Client: The target is an anti-sigma factor antagonist from Bacillaceae: MIQLSYSISGEHIVIQLSGDLDIESTELIEQELIPMLEKYQSIRLDFEKVLFVDSSGIGILMFLVQTLQEQNKEITICNVTAEVMEVLKLLQIPEILGESIFA

The starting antibody Fv, numbered sequentially along each chain, is: VH: EVQLVQSGAEVKKPGSSVKVSCKASGGTFSKSAISWVRQAPGQGLEWMGVIDISSDTPNYAQKFQGRVTITADESTSTAYMELSSLRSEDTAVYYCARSEDNYLRIEYWGQGTLVTVSS VL: NFMLTQPHSVSESPGKTVTISCTRSSGSNIGMNAQWYQQRPGSAPTTVIYENDKRFSGVPDRFSGSIDSSSNSASLTISGLKTEDEADYYCQSDDILEIILVFGGGTKLTVL

A model of the two together, with the target as the first chain:
Amino acid sequence: MIQLSYSISGEHIVIQLSGDLDIESTELIEQELIPMLEKYQSIRLDFEKVLFVDSSGIGILMFLVQTLQEQNKEITICNVTAEVMEVLKLLQIPEILGESIFA
Amino acid sequence: EVQLVQSGAEVKKPGSSVKVSCKASGGTFSKSAISWVRQAPGQGLEWMGVIDISSDTPNYAQKFQGRVTITADESTSTAYMELSSLRSEDTAVYYCARSEDNYLRIEYWGQGTLVTVSS
Amino acid sequence: NFMLTQPHSVSESPGKTVTISCTRSSGSNIGMNAQWYQQRPGSAPTTVIYENDKRFSGVPDRFSGSIDSSSNSASLTISGLKTEDEADYYCQSDDILEIILVFGGGTKLTVL
């Protein structure tokens, strides 16, 4: 199950994700994280400690990113491990969400 | 350097109102938020509300909703807190507190203003 | 009701280390964002720690902050205690979903 923490730097929030991004992450992301992020204009998702993503977790990630983009927010994803990035690339996620998001 | 200077102590009767000012210097006032926090004698800190200066939008703690009004004047870099229908339990030191960028994080505090409510 | 619980008082000898806890009552699974304030007797509060573990400008590095997400808590640690550290210490966080600030009840630190 994914765990979330945050830190604020000026006008910017960094969300640190830790553990597995899968179907068990749905309620946390949809019911807690997305409402919390409405008050910030610039969001960075830190994937350094994300160990595993599956197809459900990727769907949740896409929903999160697209929801924030529809709110006209700046969102980036950083520190994705090589293993996780390979999974994302196989499903063409960087092309779908925009390669500039991955920094 | 950021400084917050508050108006002087006040003695008020029950049922009246008080308005405390908080003049800010330094930083960019328009990008800041000003919270008001009070402390009754011998008690802890109690958040009353905040104003986001750029949007001119206040948010109030539920306990004070309807009695408190927080405003700001960008031209003088001054925030105000008005508390109405005063009671003896409103006797406290009232602090303004400034957040740069994000009002969830207080960085600078005013010197405090003692408001005494007695008959 | 979102609440922050601190011990009412702690004491320790000069040169020793003390840790002050701050536990939130929230059912949130999002980690804490904690600030810490020092208030010496008769004075306004001053900011010590922000964003869980960052020291405010001018704060000695013997002050440190941390969080423990599994216990919904934050901690202020003061090492090398000095008599000048005797003060009240308040933690502060936010209601994750609301734009409101919440203070803990405060902890009186006595340096014996």

Consultant: All structures and binding outcomes here are computed predictions, not measurements.

Client: What does light-chain G31→E do to binding?

Consultant: It strengthens predicted binding, so this mutant becomes the parent sequence. Position 31 keeps its backbone hydrogen bond with target L4, and the new side chain rests against target S5, plausibly adding surface that glycine cannot offer. Heavy-chain D101 gains hydrogen bonds with target S9 and G10, while light-chain N29 trades its bonds to target E32 for contact with L28.

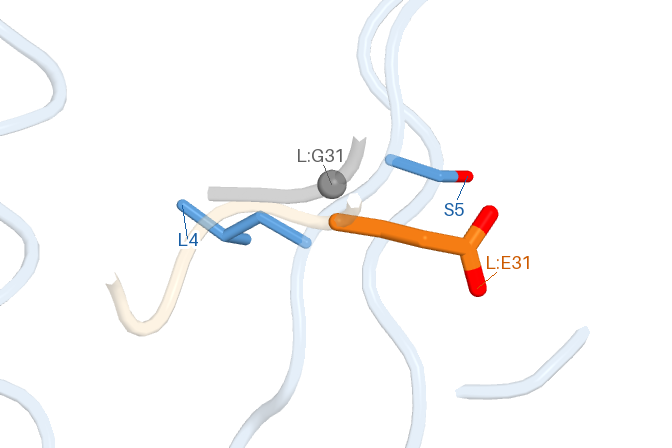
Light-chain G31→E beside target L4 and S5, with the old side chain gray, the new one orange and target residues blue. Dashes in these pictures mark polar contacts in a single prediction; the description keeps to bonds found in a majority of the models.

Client: Where does the mutant with light-chain D94→R and E98→R stand relative to the parent sequence?

Consultant: Behind it in predicted binding. D94 hydrogen-bonds to target Y6 in the parent sequence, while E98 has no stable partner. With both charges reversed, the complex cannot be placed reliably, so contacts cannot explain the decline.

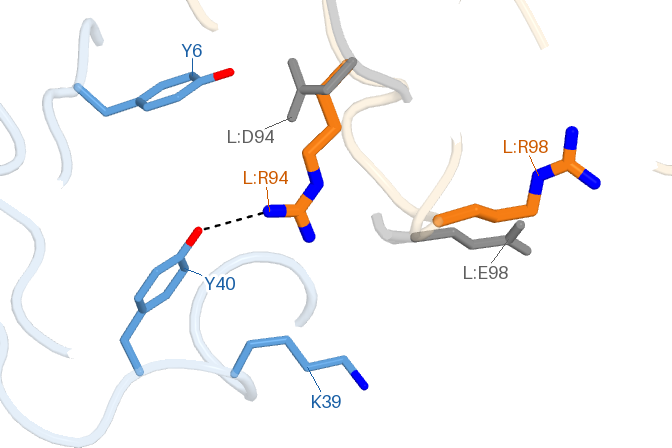
Light-chain D94→R and E98→R, with target Y6, K39 and Y40.

Client: What's the binding verdict on light-chain D94→V?

Consultant: No real change is predicted, and the parent sequence stays. Valine gives up the hydrogen bond to target Y6 and finds nothing in its place, which suggests that this bond is dispensable in this background.

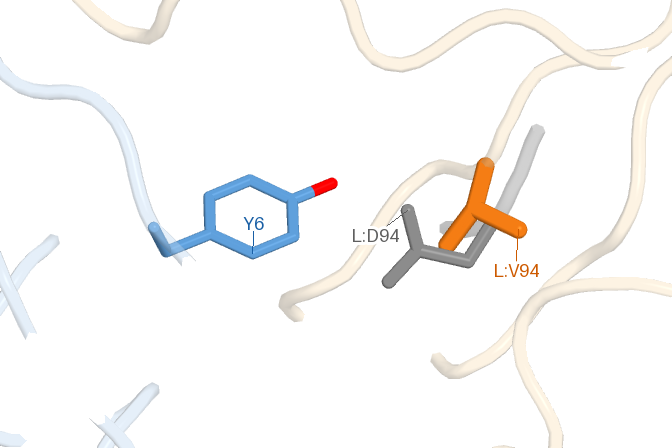
Light-chain D94→V, with target Y6.

Client: What do heavy-chain S55→R and Y103→P do to binding?

Consultant: They greatly strengthen predicted binding, and both are carried forward. S55 has no lasting contact, whereas the longer arginine hydrogen-bonds to the backbone of target K39. Y103 only grazes target K39 and Y40, and proline loses even that. Arginine's reach is a plausible reason, but proline may also favor a useful loop shape, and the two effects cannot be separated.

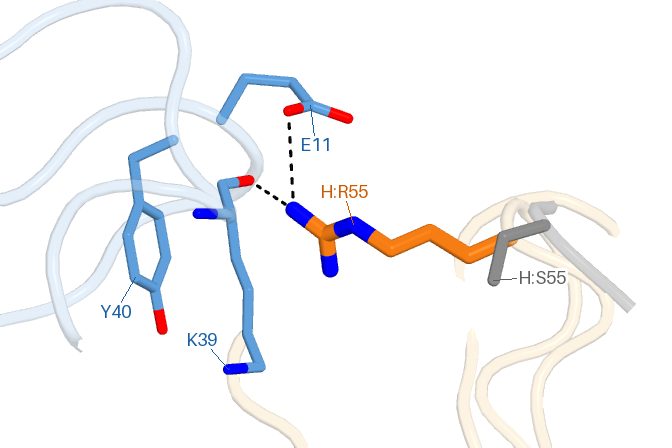
Heavy-chain S55→R near target E11, K39 and Y40, with the old binder laid onto the new pose.

Client: Where does the mutant with light-chain I30→V and E98→K stand?

Consultant: Far ahead in predicted binding, and it becomes the parent sequence. The smaller valine still lies against target L4 and Y6. Lysine replaces an unengaged glutamate and forms a salt bridge with target E32, possibly turning repulsion into attraction, though neither substitution is tested alone. In the heavy chain, R55 gains contact with target Y40, N102 bonds to target Y6, and D101 meets target I8 as L104 leaves it. D101 also loses its earlier bonds with target S9 and G10.

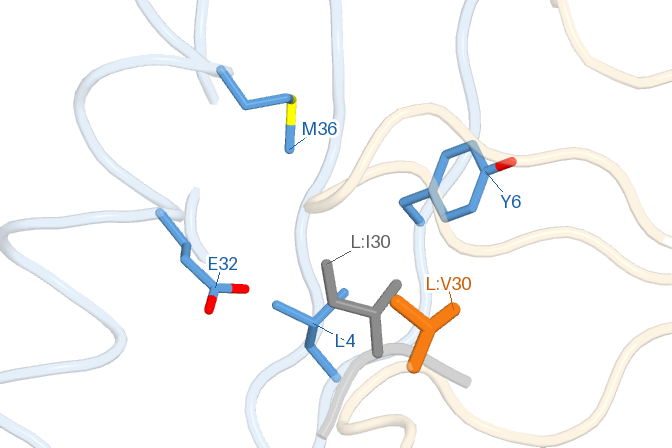
Light-chain I30→V, with target L4, Y6, E32 and M36.

Client: What's the verdict on heavy-chain N102→T with light-chain D94→P?

Consultant: Unfavorable: weaker predicted binding. Both original residues hydrogen-bond to target Y6 and press against it. Threonine retains only the contact with target I8, and proline hardly reaches Y6. New hydrogen bonds elsewhere apparently do not make up for depriving that tyrosine of two partners.

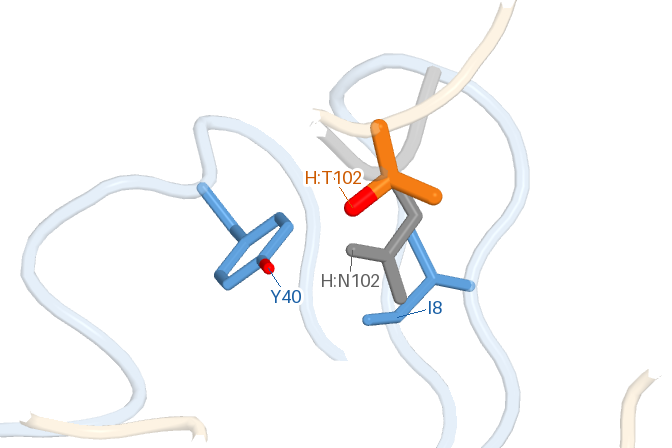
Heavy-chain N102→T near target I8 and Y40, with the old binder laid onto the new pose.

Client: What does heavy-chain R105→M do to binding?

Consultant: Nothing notable; predicted binding holds steady, and R105 stays. Arginine only brushes target Y6 and methionine makes no consistent contact, so there seems little to lose.

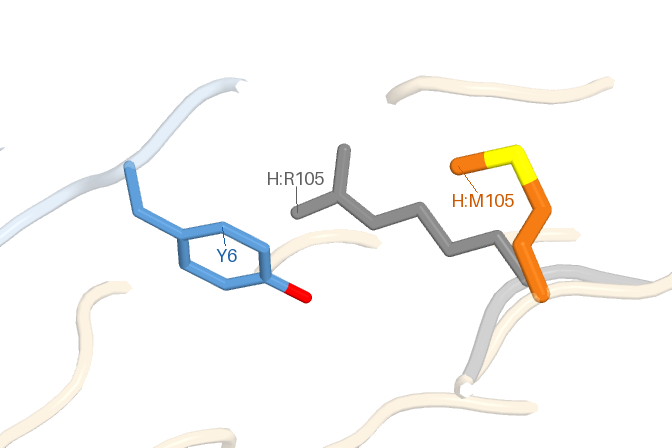
Heavy-chain R105→M, with target Y6.

Client: Where does light-chain L97→I stand relative to the parent sequence?

Consultant: Behind it in modelled binding. Leucine nestles among target L4, L28, E32 and L33. Isoleucine no longer reaches L28, and heavy-chain D101 loses target I8. The two side chains are equal in size and similarly hydrophobic, so shape probably matters: isoleucine branches closer to the backbone.

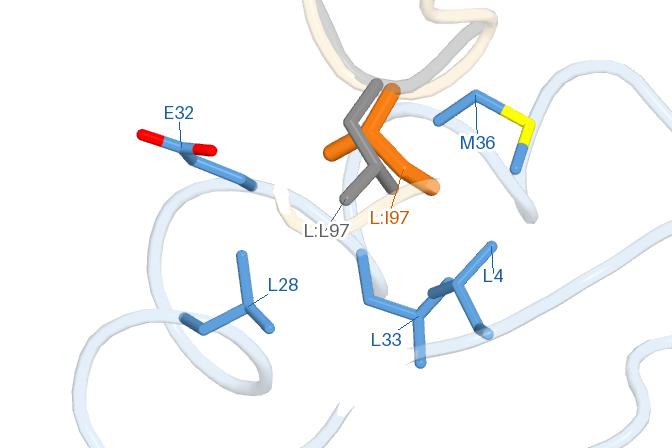
Light-chain L97→I, with target L4, L28, E32, L33 and M36.

Client: What's the verdict on heavy-chain E100→D with light-chain V30→I?

Consultant: Unfavorable: binding is predicted to weaken. Neither acid at position 100 engages the target. Isoleucine keeps target L4 and Y6 and adds M36, but heavy-chain R55 loses target Y40 and heavy-chain D101 loses target I8. The extra bulk may nudge the interface out of position, although the shorter acid could also contribute.

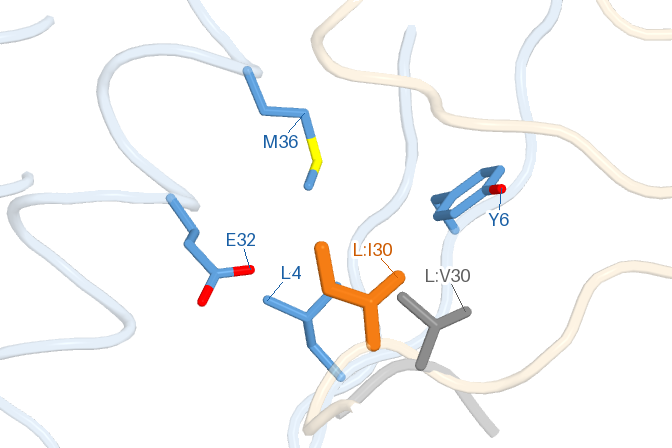
Light-chain V30→I, with target L4, Y6, E32 and M36.

Client: What do light-chain V30→I and L97→M do together?

Consultant: They sharply weaken predicted binding. Isoleucine again adds target M36, and the same heavy-chain contacts disappear. Methionine leaves leucine's site among target L4, L28, E32 and L33 for P35 and M36. A flexible, unbranched side chain may hold that site poorly despite being hydrophobic.

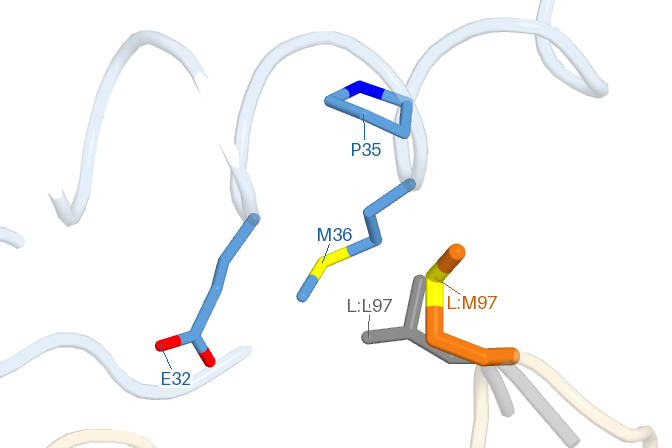
Light-chain L97→M near target E32, P35 and M36, with the old binder laid onto the new pose.

Client: Where does the mutant with heavy-chain D101→E and light-chain L97→V stand?

Consultant: Far behind the parent sequence in the predictions. D101 lies against target I8 and S9 and bonds to the G10 backbone; glutamate manages only a bond between its own backbone and G10. Valine, perhaps too short for leucine's site, moves to target P35 and M36. Heavy-chain N102 also loses target Y6. Either substitution could be responsible.

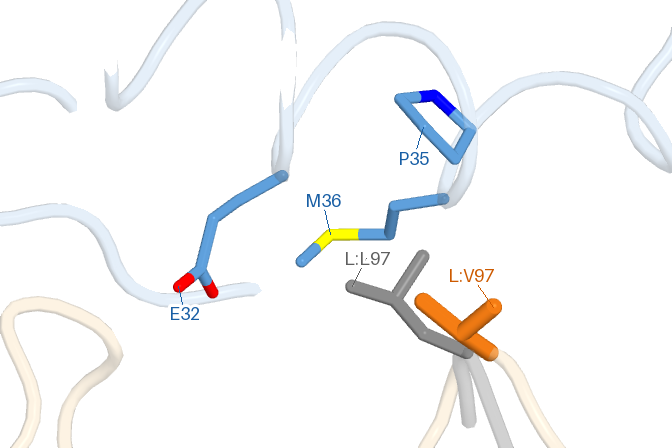
Light-chain L97→V near target E32, P35 and M36, with the old binder laid onto the new pose.

Client: What's the verdict on heavy-chain D101→S with light-chain L97→Y?

Consultant: Very unfavorable: much weaker predicted binding. Serine merely skims target I8, giving up aspartate's hold on that stretch. Tyrosine keeps leucine's partners and adds target M36, but the salt bridge from light-chain K98 to target E32 disappears. The ring may crowd its neighbors, so touching more of the target need not mean a better fit.

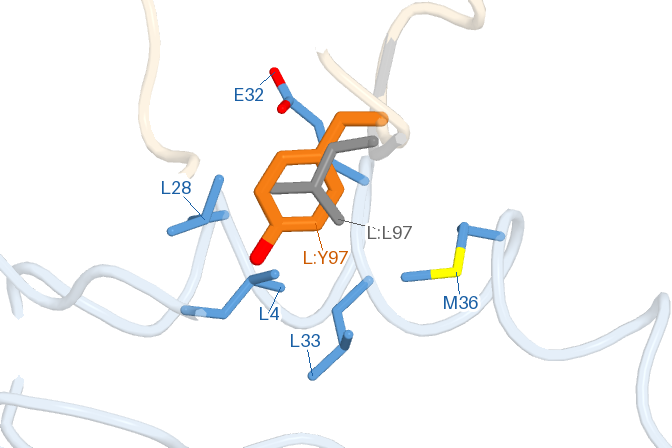
Light-chain L97→Y, with target L4, L28, E32, L33 and M36.

Client: What do heavy-chain R105→K and light-chain L97→G do to binding?

Consultant: They weaken it greatly in the predictions. Lysine loses only a glancing contact with target Y6. Glycine's backbone bonds to target Y6 and Y40, but all of leucine's packing is gone, the binder shifts, and heavy-chain R55 stops resting on target K39 and Y40. The missing hydrophobic anchor is the likelier cause.

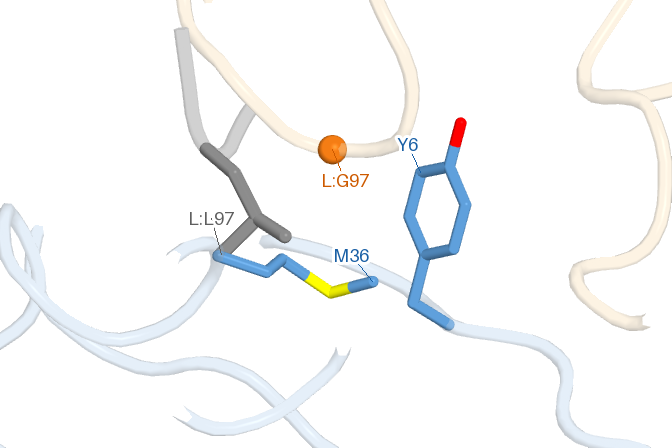
Light-chain L97→G near target Y6 and M36, with the old binder laid onto the new pose.

Client: Where does the mutant with heavy-chain R55→E and light-chain D94→L stand?

Consultant: Far behind in computed binding. In the parent sequence, R55 forms a salt bridge with target E11, bonds to the K39 backbone and lies along K39 and Y40. Glutamate scarcely reaches K39 and may be repelled by E11. Leucine still touches target Y6 but cannot hydrogen-bond through its side chain. A new salt bridge from heavy-chain D52 to target K39 does not rescue the pair.

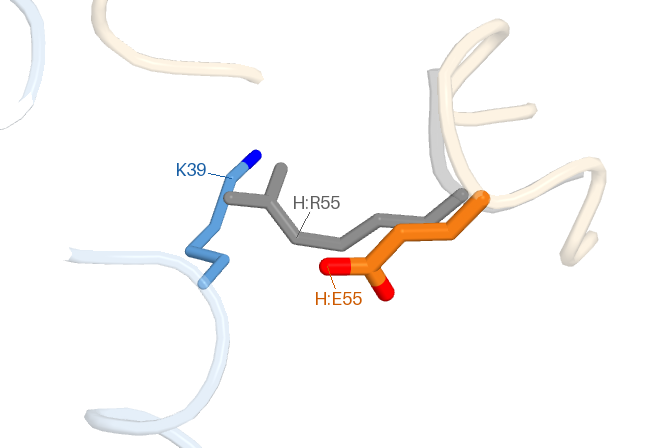
Heavy-chain R55→E near target K39, with the old binder laid onto the new pose.

Client: What's the verdict on light-chain I96→L with L97→Y?

Consultant: Very unfavorable: predicted binding falls steeply. Position 96 keeps target Y6 and M36 and adds a backbone bond to K39. This time tyrosine abandons the L97 site for target P35 and M36, and heavy-chain N102 loses target Y6. Both mutants with this tyrosine fare badly, suggesting a poor fit, though neither isolates it.

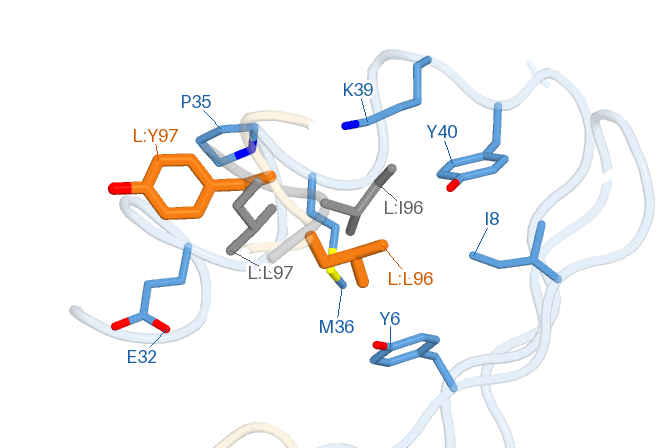
Light-chain I96→L and L97→Y near target Y6, E32, P35, M36 and K39, with the old binder laid onto the new pose.

Client: What do light-chain V30→W and I96→M do to binding?

Consultant: They weaken predicted binding. Tryptophan keeps target L4 and Y6, spreads onto S5, I15, L33 and M36, and hydrogen-bonds to E32. Methionine adds target I8 to Y6 and M36. However, heavy-chain R55, heavy-chain N102 and light-chain E31 lose their packing against target Y40, Y6 and L4, respectively. The new contacts may come at the expense of better ones.

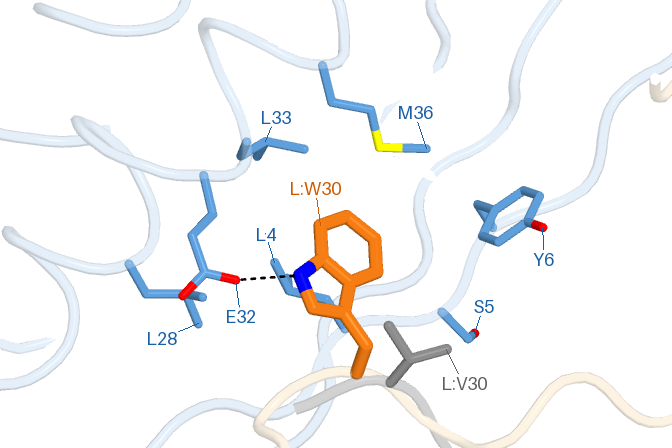
Light-chain V30→W, with target L4, S5, Y6, L28, E32, L33 and M36.

Client: Where does heavy-chain R105→L stand relative to the parent sequence?

Consultant: Level with it in predicted binding, so it is not adopted. The faint contact with target Y6 goes, as does the one between heavy-chain D101 and target I8. That suggests the loss of this I8 contact alone does not explain the weaker mutants.

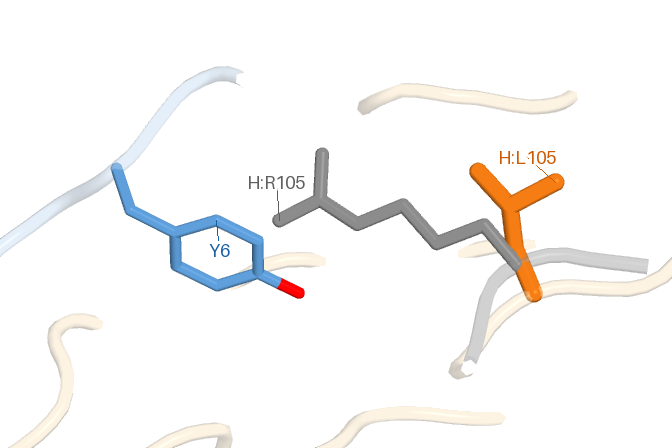
Heavy-chain R105→L, with target Y6.

Client: Which design is best overall?

Consultant: The one with heavy-chain S55→R and Y103→P and light-chain I30→V, G31→E and E98→K. It is predicted to bind far better than the start, with a confidently modelled interface: VH: EVQLVQSGAEVKKPGSSVKVSCKASGGTFSKSAISWVRQAPGQGLEWMGVIDISRDTPNYAQKFQGRVTITADESTSTAYMELSSLRSEDTAVYYCARSEDNPLRIEYWGQGTLVTVSS VL: NFMLTQPHSVSESPGKTVTISCTRSSGSNVEMNAQWYQQRPGSAPTTVIYENDKRFSGVPDRFSGSIDSSSNSASLTISGLKTEDEADYYCQSDDILKIILVFGGGTKLTVL

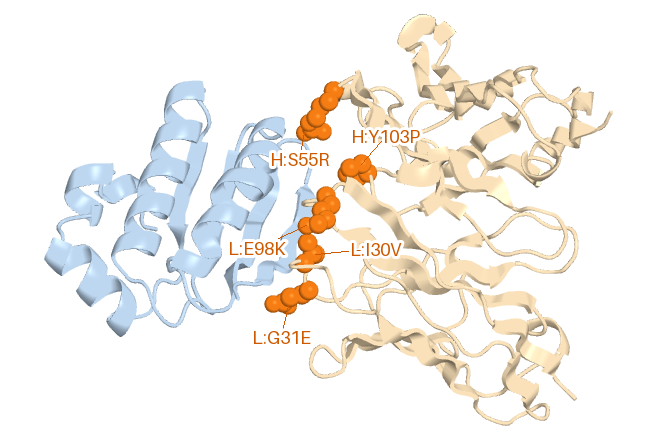
The whole final complex, with the target pale blue, the binder pale orange and side chains that differ from the start as orange spheres.

Client: What does this target want from a binder?

Consultant: In the light chain, the predictions favor leucine at 97, fitted among target L4, L28, E32 and L33, and a positive charge at 98 facing target E32. They favor compact hydrophobic residues at 30 and 96 around target Y6, with light-chain N29 and E31 pairing with the backbone of target L4.

In the heavy chain, they favor arginine at 55 for target E11, K39 and Y40, aspartate at 101 along target I8 to G10, and asparagine at 102 bonding to target Y6. Light-chain D94 also bonds to Y6, although valine is tolerated there in an earlier background. Heavy-chain 105 accepts methionine or leucine.

The predictions argue against replacing light-chain L97, even with isoleucine, enlarging light-chain V30, or placing an acid at heavy-chain 55. Most of these preferences rest on paired substitutions; those for light-chain L97 and E31 have the most direct support.